Interviewer: A phenylalanine on a loop of copper resistance protein C, from Pseudomonas syringae pv. tomato, sits among the heavy-chain loops of a designed antibody Fv.

The target reads: HPKLVSSTPAEGSEGAAPAKIELHFSENLVTQFSGAKLVMTAMPGMEHSPMAVKAAVSGGGDPKTMVITPASPLTAGTYKVDWRAVSSDTHPITGSVTFKVK

The starting design reads: VH: EVQLVESGGGLVQPGGSLRLSCAASGFTIIAFYMNWVRQAPGKGLEWVGEIRDFLNGGTTHYAESVKGRFTISRDDSKNSLYLQMNSLKTEDTAVYYCARQPDPNGLYLIDPDDSAPWGQGTTVTVSS VL: DIVMTQTPLSLSVTPGQPASISCKSSQSLLNKYNENYLNWVLQKPGQSPQRLIYEGSYRDSGVPDRFSGSGSGTDFTLKISRVEAEDVGVYYCMQSLEYLTFGQGTKLEIK

Co-folded model of the target and the binder:
């Protein structure tokens, strides 16, 4: 089963708006079943229900990497990437990464 | 290039059967919801039914007007969608389209094709 | 079942003038991520349908920027800022949140 090995931004981090988000997995991804959704869960001072943020999802040059590229620069707030990773065993594994933009 | 090509339409008498095919290229149909939509002469678009993606169990759902008479299936090895139509009625006369839709609560896939392909349609005429 | 109500059912427009089509759904079309599962589809004379707008406001590739979609939840609008001769056809709003449901269609003609 694929595992999330690392991400940039890292889980729980706070920093400048990233131009792209990278997820690195332990196994090669089956691209037709693997993907992500970028959501905003809070503005400064106010949590809200998850709201999708327009982004493109692509492979990295490495078949174990998923790249999420926001369509517009991210504003200050809390963001979550919901991801699904499927390897050759066809068993989907899901998870999330949360980070803040200041 | 993403394409859908319908075939199998024709003239049939009421009570008869037809099997429509939709050949997909440029994408893998089991990763998507696939739909049949029809258009009677001079009328608007009407949903016929769906088959859901592999990860959502490949379940099928139908419009009430065709339930029990029509069956949607797919053949993963041929990357093709099918509509088996039984007990045909004159009101089933229409151009039949297949169309791809994403899972409404699904994630964006890696390198997604954002196109919304519709096939060219295949004509079914049910007439005595 | 989600019912889609489209107005007007026909438009006759002088070239270069704006056009506006309204679509109302019987239920909210927002998914769990607050994305609107509302599409605008054009069927030109003698052609199969083609999607113009998805998620209420995003243009498909190759769709001119004179087409714009707006609205959220239950109320949606398609606008054409300056109608051209190739814009003739029937415009449908289509929800894709729970199965597919189409509006009645709006026939756009050039006057």
């Amino acid at each position: 089963h694929p595992k999330l090995v690392s991400s940039t931004p890292a889980e729980g981090s706070e920093g400048a708006a990233p131009a792209k988000i990278e997820l690195h997995f332990s196994e090669n991804l089956v691209t037709q079943f693997s993907g992500a959704k970028l959501v905003m869960t809070a503005m400064p001072g106010m949590e809200h229900s998850p709201m999708a943020v327009k982004a493109a999802v692509s492979g990295g040059g490495d078949p174990k990497t998923m790249v999420i590229t926001p369509a517009s620069p991210l504003t200050a707030g809390t963001y979550k990437v919901d991801w699904r990773a499927v390897s050759s065993d066809t068993h989907p594994i899901t998870g999330s990464v949360t980070f803040k933009v200041k | 290039e993403v394409q859908l090509v319908e075939s199998g339409g024709g003239l049939v008498q009421p009570g008869g059967s037809l099997r429509l095919s939709c050949a997909a290229s440029g994408f893998t149909i089991i990763a998507f919801y696939m739909n049949w939509v029809r258009q009677a002469p001079g009328k608007g678009l009407e949903w016929v039914g769906e088959i859901r993606d592999f990860l959502n169990g490949g379940t099928t759902h139908y419009a009430e007007s065709v339930k029990g008479r029509f069956t949607i299936s797919r053949d993963d090895s041929k990357n093709s969608l099918y509509l088996q139509m039984n007990s045909l009625k004159t009101e089933d006369t229409a151009v039949y389209y297949c169309a791809r839709q994403p899972d409404p609560n699904g994630l964006y896939l890696i390198d997604p094709d954002d196109s919304a392909p519709w096939g060219q349609g295949t004509t079914v005429t049910v007439s005595s | 079942d989600i019912v889609m109500t489209q107005t007007p059912l026909s438009l006759s427009v002088t070239p270069g003038q704006p056009a506006s089509i309204s679509c109302k759904s019987s239920q909210s079309l927002l998914n769990k991520y607050n994305e609107n599962y509302l599409n605008w589809v054009l069927q030109k004379p003698g052609q199969s349908p083609q999607r113009l707008i998805y998620e209420g406001s995003y243009r498909d590739s190759g769709v001119p920027d004179r087409f714009s979609g707006s609205g959220s939840g239950t109320d949606f609008t398609l606008k054409i800022s300056r109608v051209e001769a190739e814009d003739v056809g029937v415009y449908y709003c289509m929800q894709s949140l729970e199965y597919l449901t189409f509006g009645q269609g709006t026939k756009l003609e050039i006057k």

How do they fit together?

Designer: All the structures and binding effects here are inferred by computation, and none is measured. H: and L: mark the antibody's heavy and light chains, each numbered sequentially, and residues without a prefix are the target's. That phenylalanine is F33. Beside it, CDR-H3 makes backbone hydrogen bonds with S34, A36 and V57, while the light chain meets K37 and K54.

Interviewer: The first trial is H:I30->Y/H:L55->W/L:Y33->E. H:I30 touches F33, and H:L55 touches F33, R84 and P92. L:Y33, in CDR-L1, lies against K37 and V39 and hydrogen-bonds to A52 and D82. Does this raise binding?

Designer: No, it is predicted to lower it. The larger heavy-chain residues keep the same partners. The glutamate forms a salt bridge with K37 but sits near the like-charged D82, and H:D111 loses its bond to V57. Any of the three changes could be responsible.

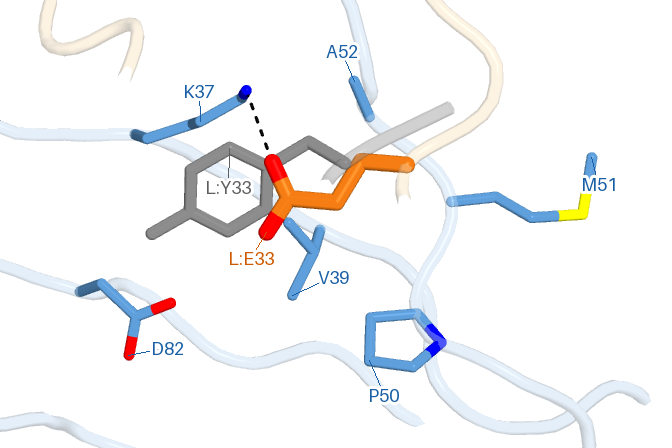
L:Y33->E near K37, V39 and D82, with the old side chain gray, the new one orange and target residues blue. These views use one predicted model apiece and draw its polar contacts as dashes; some don't hold up in repeat predictions, and the text doesn't count them.

Interviewer: Again from the start, take H:Y108->Q/H:L109->Y/L:Y33->R. In CDR-H3, H:Y108 bonds to the A36 backbone and touches V57, and H:L109 touches F33. What happens to the strength of the complex?

Designer: The modelled complex is much weaker. Yet the glutamine adds a hydrogen bond to A55, the tyrosine adds one to R84, and the arginine pairs with D82. H:I110 loses its packing against S34 and M66, so the new polar contacts may come at the expense of the loop's fit.

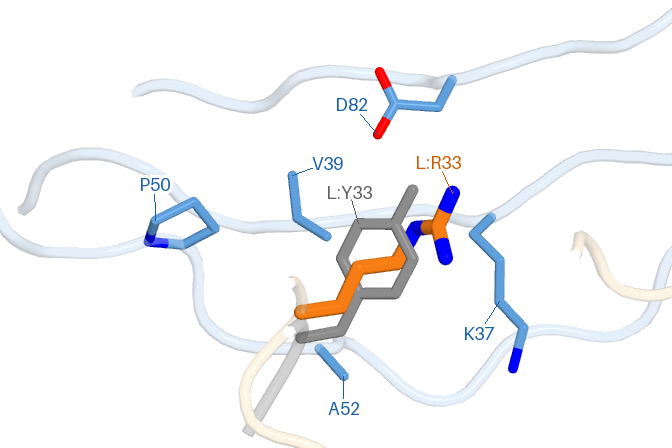
L:Y33->R beside K37, V39 and D82.

Interviewer: In H:D111->N/H:D114->E/L:L30->K, only H:D111 starts in steady contact, with the V57 backbone and S58. Briefly, how does binding change?

Designer: It gets a slight predicted boost, making this the best design so far. The asparagine keeps the V57 bond, and the other two remain off the target. Removing a charge at the interface may help, but the contacts don't explain the gain or single out a change.

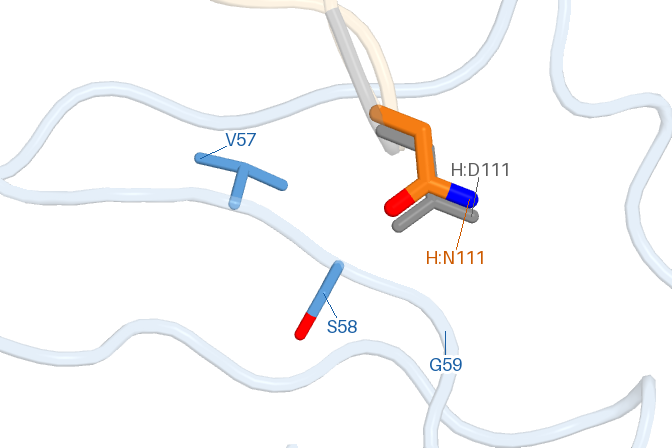
H:D111->N beside V57, S58 and G59.

Interviewer: H:A31, in CDR-H1, rests against F33. Would H:A31->L outcompete that design?

Designer: Plausibly not, since the predictions are evenly matched. Leucine reaches Q32 as well, but H:I30 and H:L55 lose touch with F33, so it seems to trade one contact for another. Alanine stays.

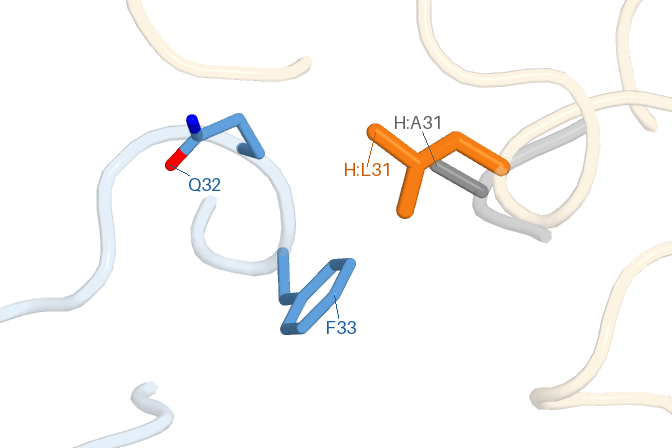
H:A31->L beside Q32 and F33.

Interviewer: L:Y99, in CDR-L3, has no lasting contact with the target. Is complex formation favoured or disfavoured by L:Y99->L?

Designer: Neither, by the computation, and the change is dropped. Leucine also stays clear of the target, which probably explains the indifference, although some CDR-H3 contacts shift.

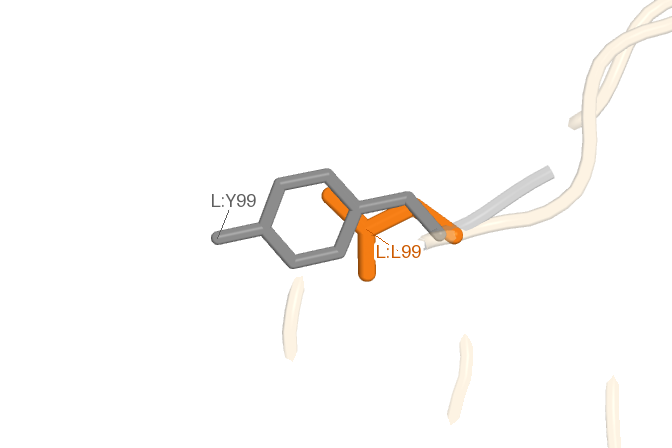
L:Y99->L, with no target residue near enough to draw.

Interviewer: H:I110 nestles among T31, S34, S58 and M66, with a backbone bond to S34. Does H:I110->F raise binding?

Designer: It doesn't; predicted binding is flat. The ring also reaches V57 and G59, but the S34 bond disappears. Broader packing may offset that loss in this setting. Isoleucine stays.

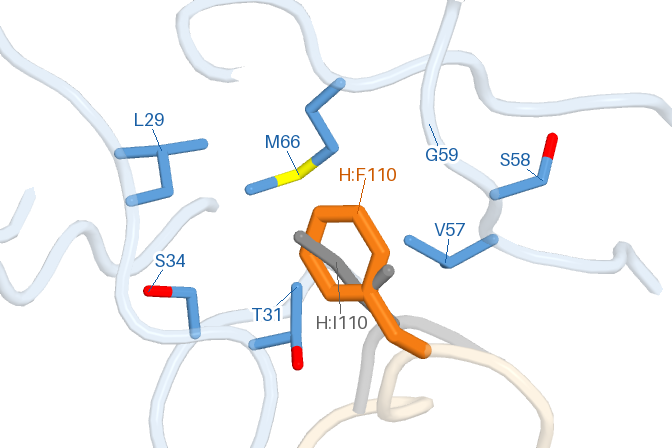
H:I110->F among T31, S34, V57 and M66.

Interviewer: L:Y37, in CDR-L1, doesn't engage the target. What does L:Y37->L do to the complex?

Designer: It strengthens it slightly in the prediction, and is carried forward. Leucine makes no direct contact either, but H:G106 gains a backbone hydrogen bond to K37, H:Y108 settles against K37, and L:E55 forms a salt bridge with K54. The smaller side chain may let neighbouring loops approach those lysines.

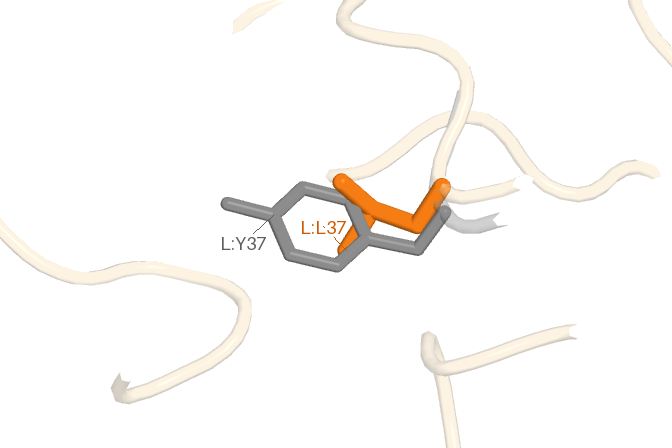
L:Y37->L, with no target residue within drawing range.

Interviewer: The framework residue L:Y54 only grazes K54. How does L:Y54->Q change binding?

Designer: It is expected to erode it, so tyrosine stays. Glutamine has no hold on the target, the bond from H:G106 to K37 goes, and H:F54 leaves F33. The ring may be supporting the binding loops.

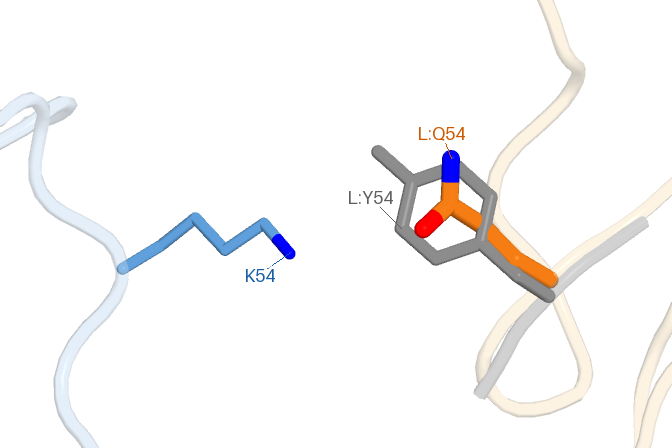
L:Y54->Q near K54.

Interviewer: H:T28, in CDR-H1, hydrogen-bonds to Q32. Would H:T28->D outcompete the best design so far?

Designer: Probably not; they are modelled as about equal, and threonine stays. Aspartate only brushes Q32, so that hydrogen bond appears to be worth little.

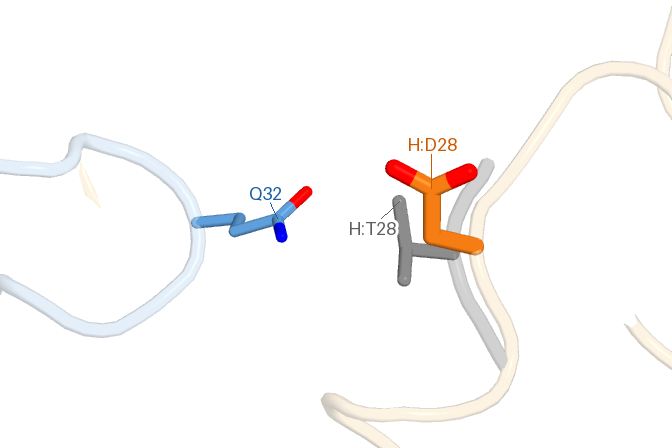
H:T28->D beside Q32.

Interviewer: Back to H:A31, against F33. Does H:A31->S favour or disfavour complex formation?

Designer: Neither, as predicted, so it isn't kept. Serine makes only glancing contact with Q32 and F33, while H:I30 picks up Q32. With leucine also neutral, this position looks tolerant.

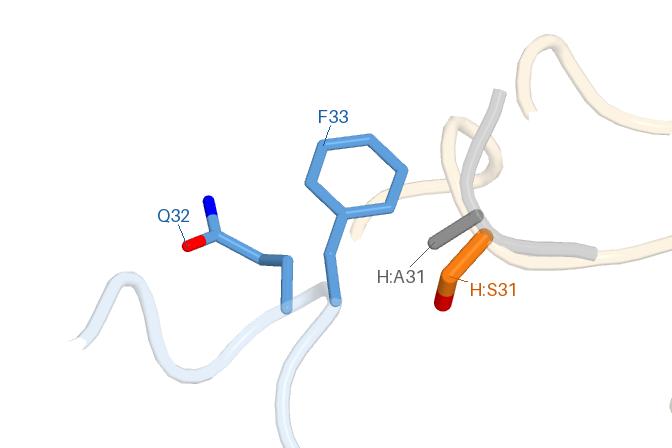
H:A31->S beside Q32 and F33.

Interviewer: L:Y33 still meets K37, V39, A52 and D82. Does L:Y33->D alone raise binding?

Designer: No, computed binding is level, and tyrosine stays. Aspartate gives up the D82 hydrogen bond, keeps the A52 backbone bond and forms a salt bridge with K37, plausibly an even exchange. That cautions against blaming negative charge alone for the first trial.

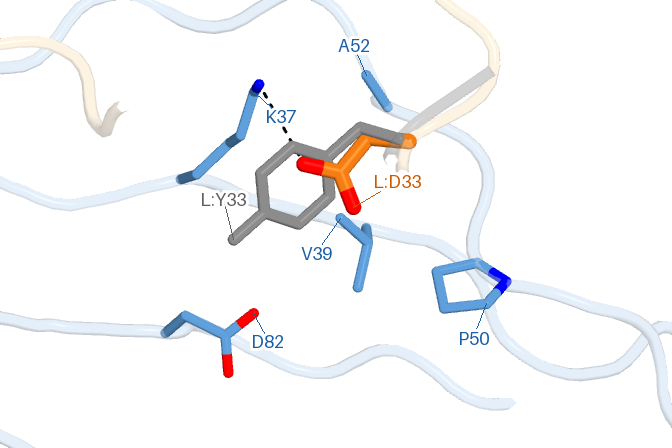
L:Y33->D near K37, A52 and D82.

Interviewer: H:I30 leans on F33 from CDR-H1. What does H:I30->L do to the strength of the complex?

Designer: Nothing notable is predicted, and it isn't adopted. Leucine also touches F33, suggesting that a similar aliphatic group serves equally well.

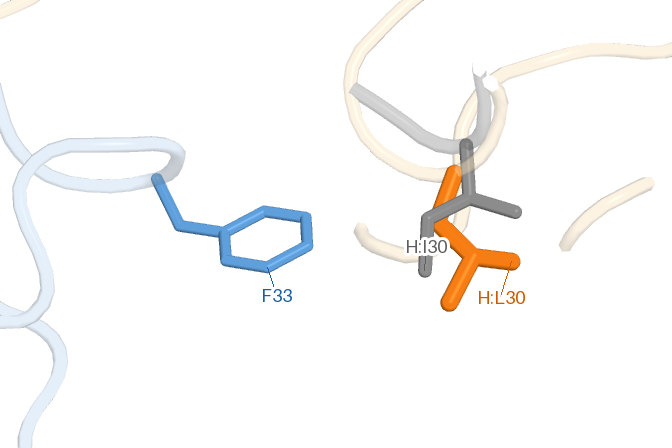
H:I30->L beside F33.

Interviewer: Take H:L109->Y/H:N111->F/L:Y58->Q. H:L109 touches Q32 and F33, H:N111 bonds to V57 and touches S58, and L:Y58, in CDR-L2, lies against K54. How does binding respond?

Designer: It erodes sharply in the prediction. The new tyrosine hydrogen-bonds to R84 and the glutamine to K54, but the phenylalanine meets T31 and abandons the V57 bond. The K54 salt bridge also goes. Disrupted backbone pairing is a plausible cause, though the changes can't be separated.

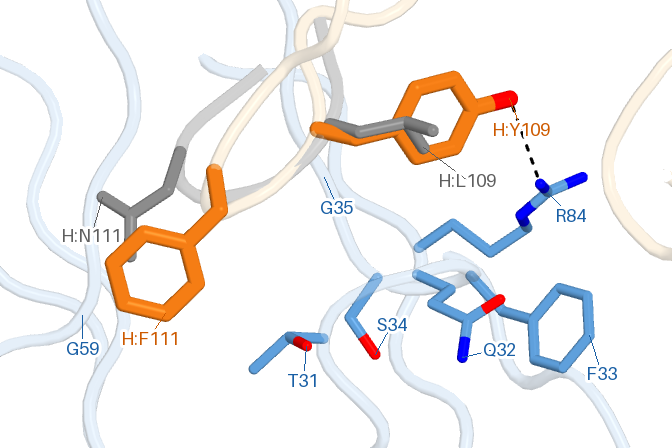
H:L109->Y/H:N111->F near T31, F33, S34 and R84.

Interviewer: H:G106->D/H:L109->Y/L:E55->Q alters that same leucine, the glycine bonded to K37 and the glutamate paired with K54. Would it outcompete the best design so far?

Designer: No, it is expected to lose. Both of those links to the lysines vanish, the tyrosine merely skims the target, and H:L107 comes away from G35, A36 and W83. Every trial containing H:L109->Y fares worse, so its bulk may disturb the loop, but it never appears alone.

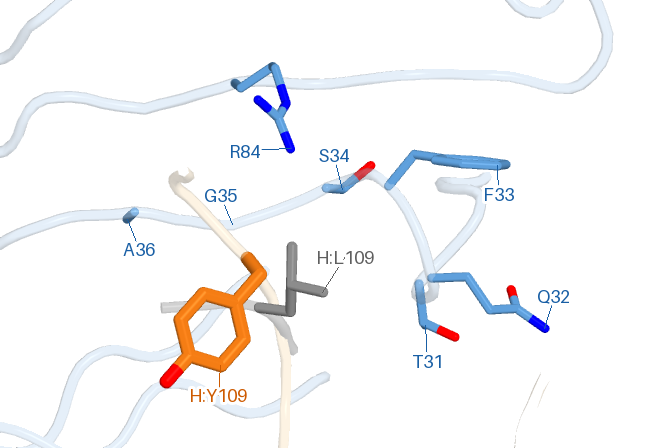
H:L109->Y near F33, S34, G35 and A36.

Interviewer: H:L107 covers G35, A36, W83 and R84, H:L109 meets Q32 and F33, and H:I110 sits by L29, T31, S34, S58 and M66. Is complex formation favoured or disfavoured by H:L107->S/H:L109->I/H:I110->W?

Designer: Disfavoured, according to the prediction. Tryptophan keeps the S34 bond and extends to V57 and G59, but the serine and isoleucine scarcely reach the target. Losing the two leucines' nonpolar packing probably outweighs anything the ring adds.

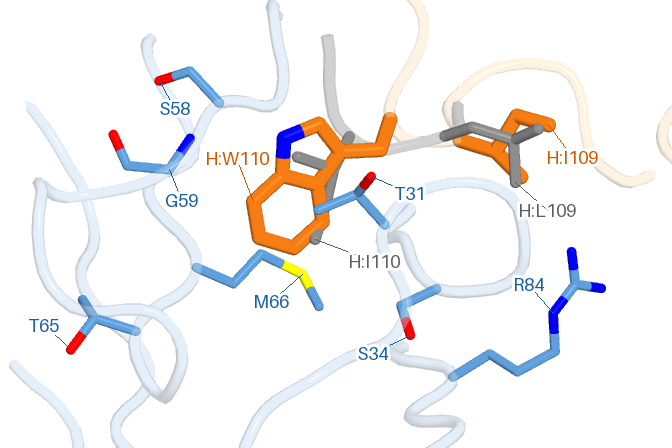
H:I110->W/H:L109->I near T31, S34, M66 and R84.

Interviewer: H:P112, in CDR-H3, just brushes V57. Does H:P112->G raise binding?

Designer: It does, plainly, in the prediction, and this becomes the best design so far. Glycine also just brushes V57, and no new contact explains the gain. Proline restricts the backbone, so glycine may let the neighbouring residues pair with the target under less strain.

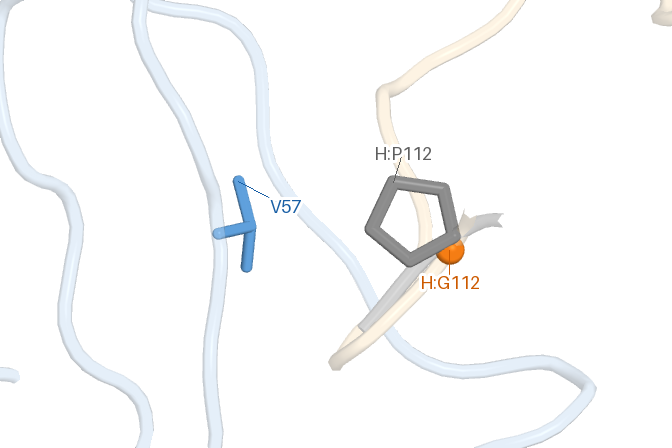
H:P112->G beside V57.

Interviewer: H:I30->V/H:L55->Q/H:I110->L alters two neighbours of F33, with H:L55 in CDR-H2 also touching R84 and P92, plus the isoleucine by M66. What does that do to the complex?

Designer: Its computed strength hardly moves, so none is kept. Valine still touches F33, while glutamine retains only R84 and P92. Leucine preserves the isoleucine's contacts and adds a backbone bond to T31. Gains there may balance losses around F33.

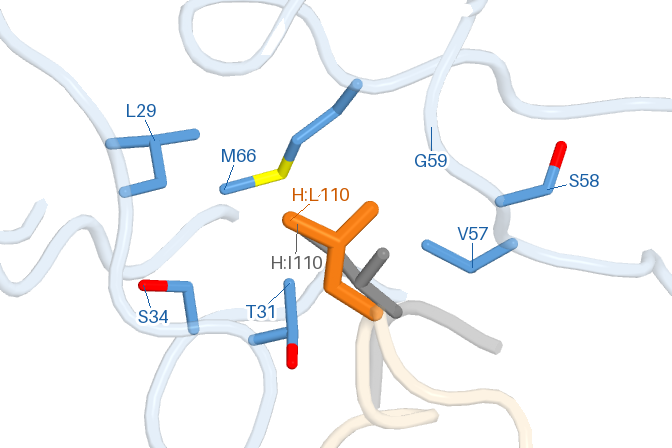
H:I110->L among L29, T31, S34 and M66.

Interviewer: H:I110 therefore keeps its packing and its S34 bond. Would H:I110->F outcompete the best design so far in this background?

Designer: No, it is predicted to lose by a wide margin. As before, the ring reaches V57 and G59 and loses the S34 bond. This time H:A31 also leaves F33, H:L55 leaves P92, and H:L107 leaves K37. The background now includes L:Y37->L and H:P112->G, so the loop may sit in a way that tolerates the ring less well, though the local contacts don't explain the difference.

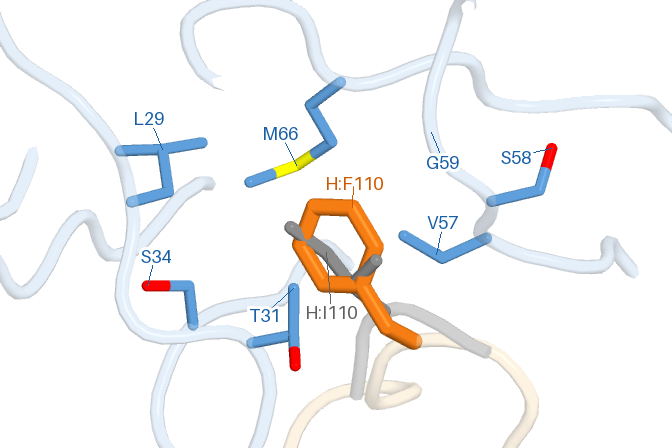
H:I110->F among S34, V57, G59 and M66.

Interviewer: Which design comes out best overall?

Designer: The one carrying H:D111->N/H:P112->G/H:D114->E/L:L30->K/L:Y37->L. It is predicted to bind far better than the start, and its interface is modelled with confidence.

Its sequence is: VH: EVQLVESGGGLVQPGGSLRLSCAASGFTIIAFYMNWVRQAPGKGLEWVGEIRDFLNGGTTHYAESVKGRFTISRDDSKNSLYLQMNSLKTEDTAVYYCARQPDPNGLYLINGDESAPWGQGTTVTVSS VL: DIVMTQTPLSLSVTPGQPASISCKSSQSLKNKYNENLLNWVLQKPGQSPQRLIYEGSYRDSGVPDRFSGSGSGTDFTLKISRVEAEDVGVYYCMQSLEYLTFGQGTKLEIK

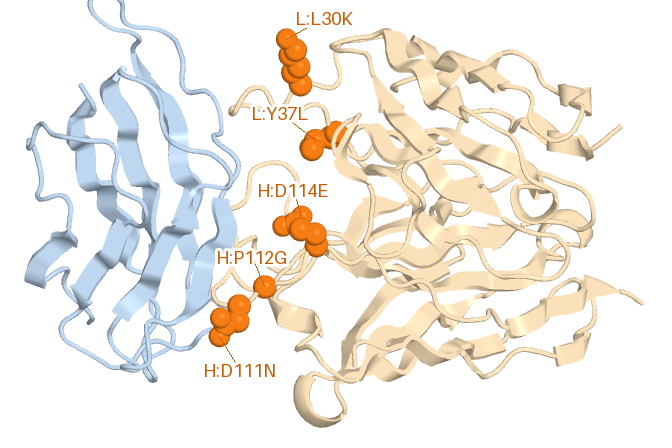
The whole final complex, with the target pale blue, the binder pale orange and side chains that differ from the start as orange spheres.

Interviewer: So what does this target want from a binder?

Designer: The predictions favour a CDR-H3 whose backbone pairs with A36, S34 and V57 through H:Y108, H:I110 and H:N111, with aliphatic side chains at H:L107, H:L109 and H:I110. Around F33 they accept a nonpolar rim of H:I30, H:A31, H:F54 and H:L55, with latitude at the first two. K37 is met by the H:G106 backbone and the acidic L:E35, alongside tyrosine or aspartate at L:33. K54 is met by L:E55 and the ring of L:Y58.

The predicted gains come mostly from the margins of that interface: glycine at H:112, leucine at L:37, and the group of changes that includes a neutral H:N111. The predictions argue for keeping L:Y54 and against phenylalanine at H:110 in the final background. Less certainly, because they come with other changes, tyrosine at H:109, phenylalanine at H:111 and serine at H:107 are also ones to avoid. Enlarging a side chain to touch more of the target brings no predicted gain in these trials.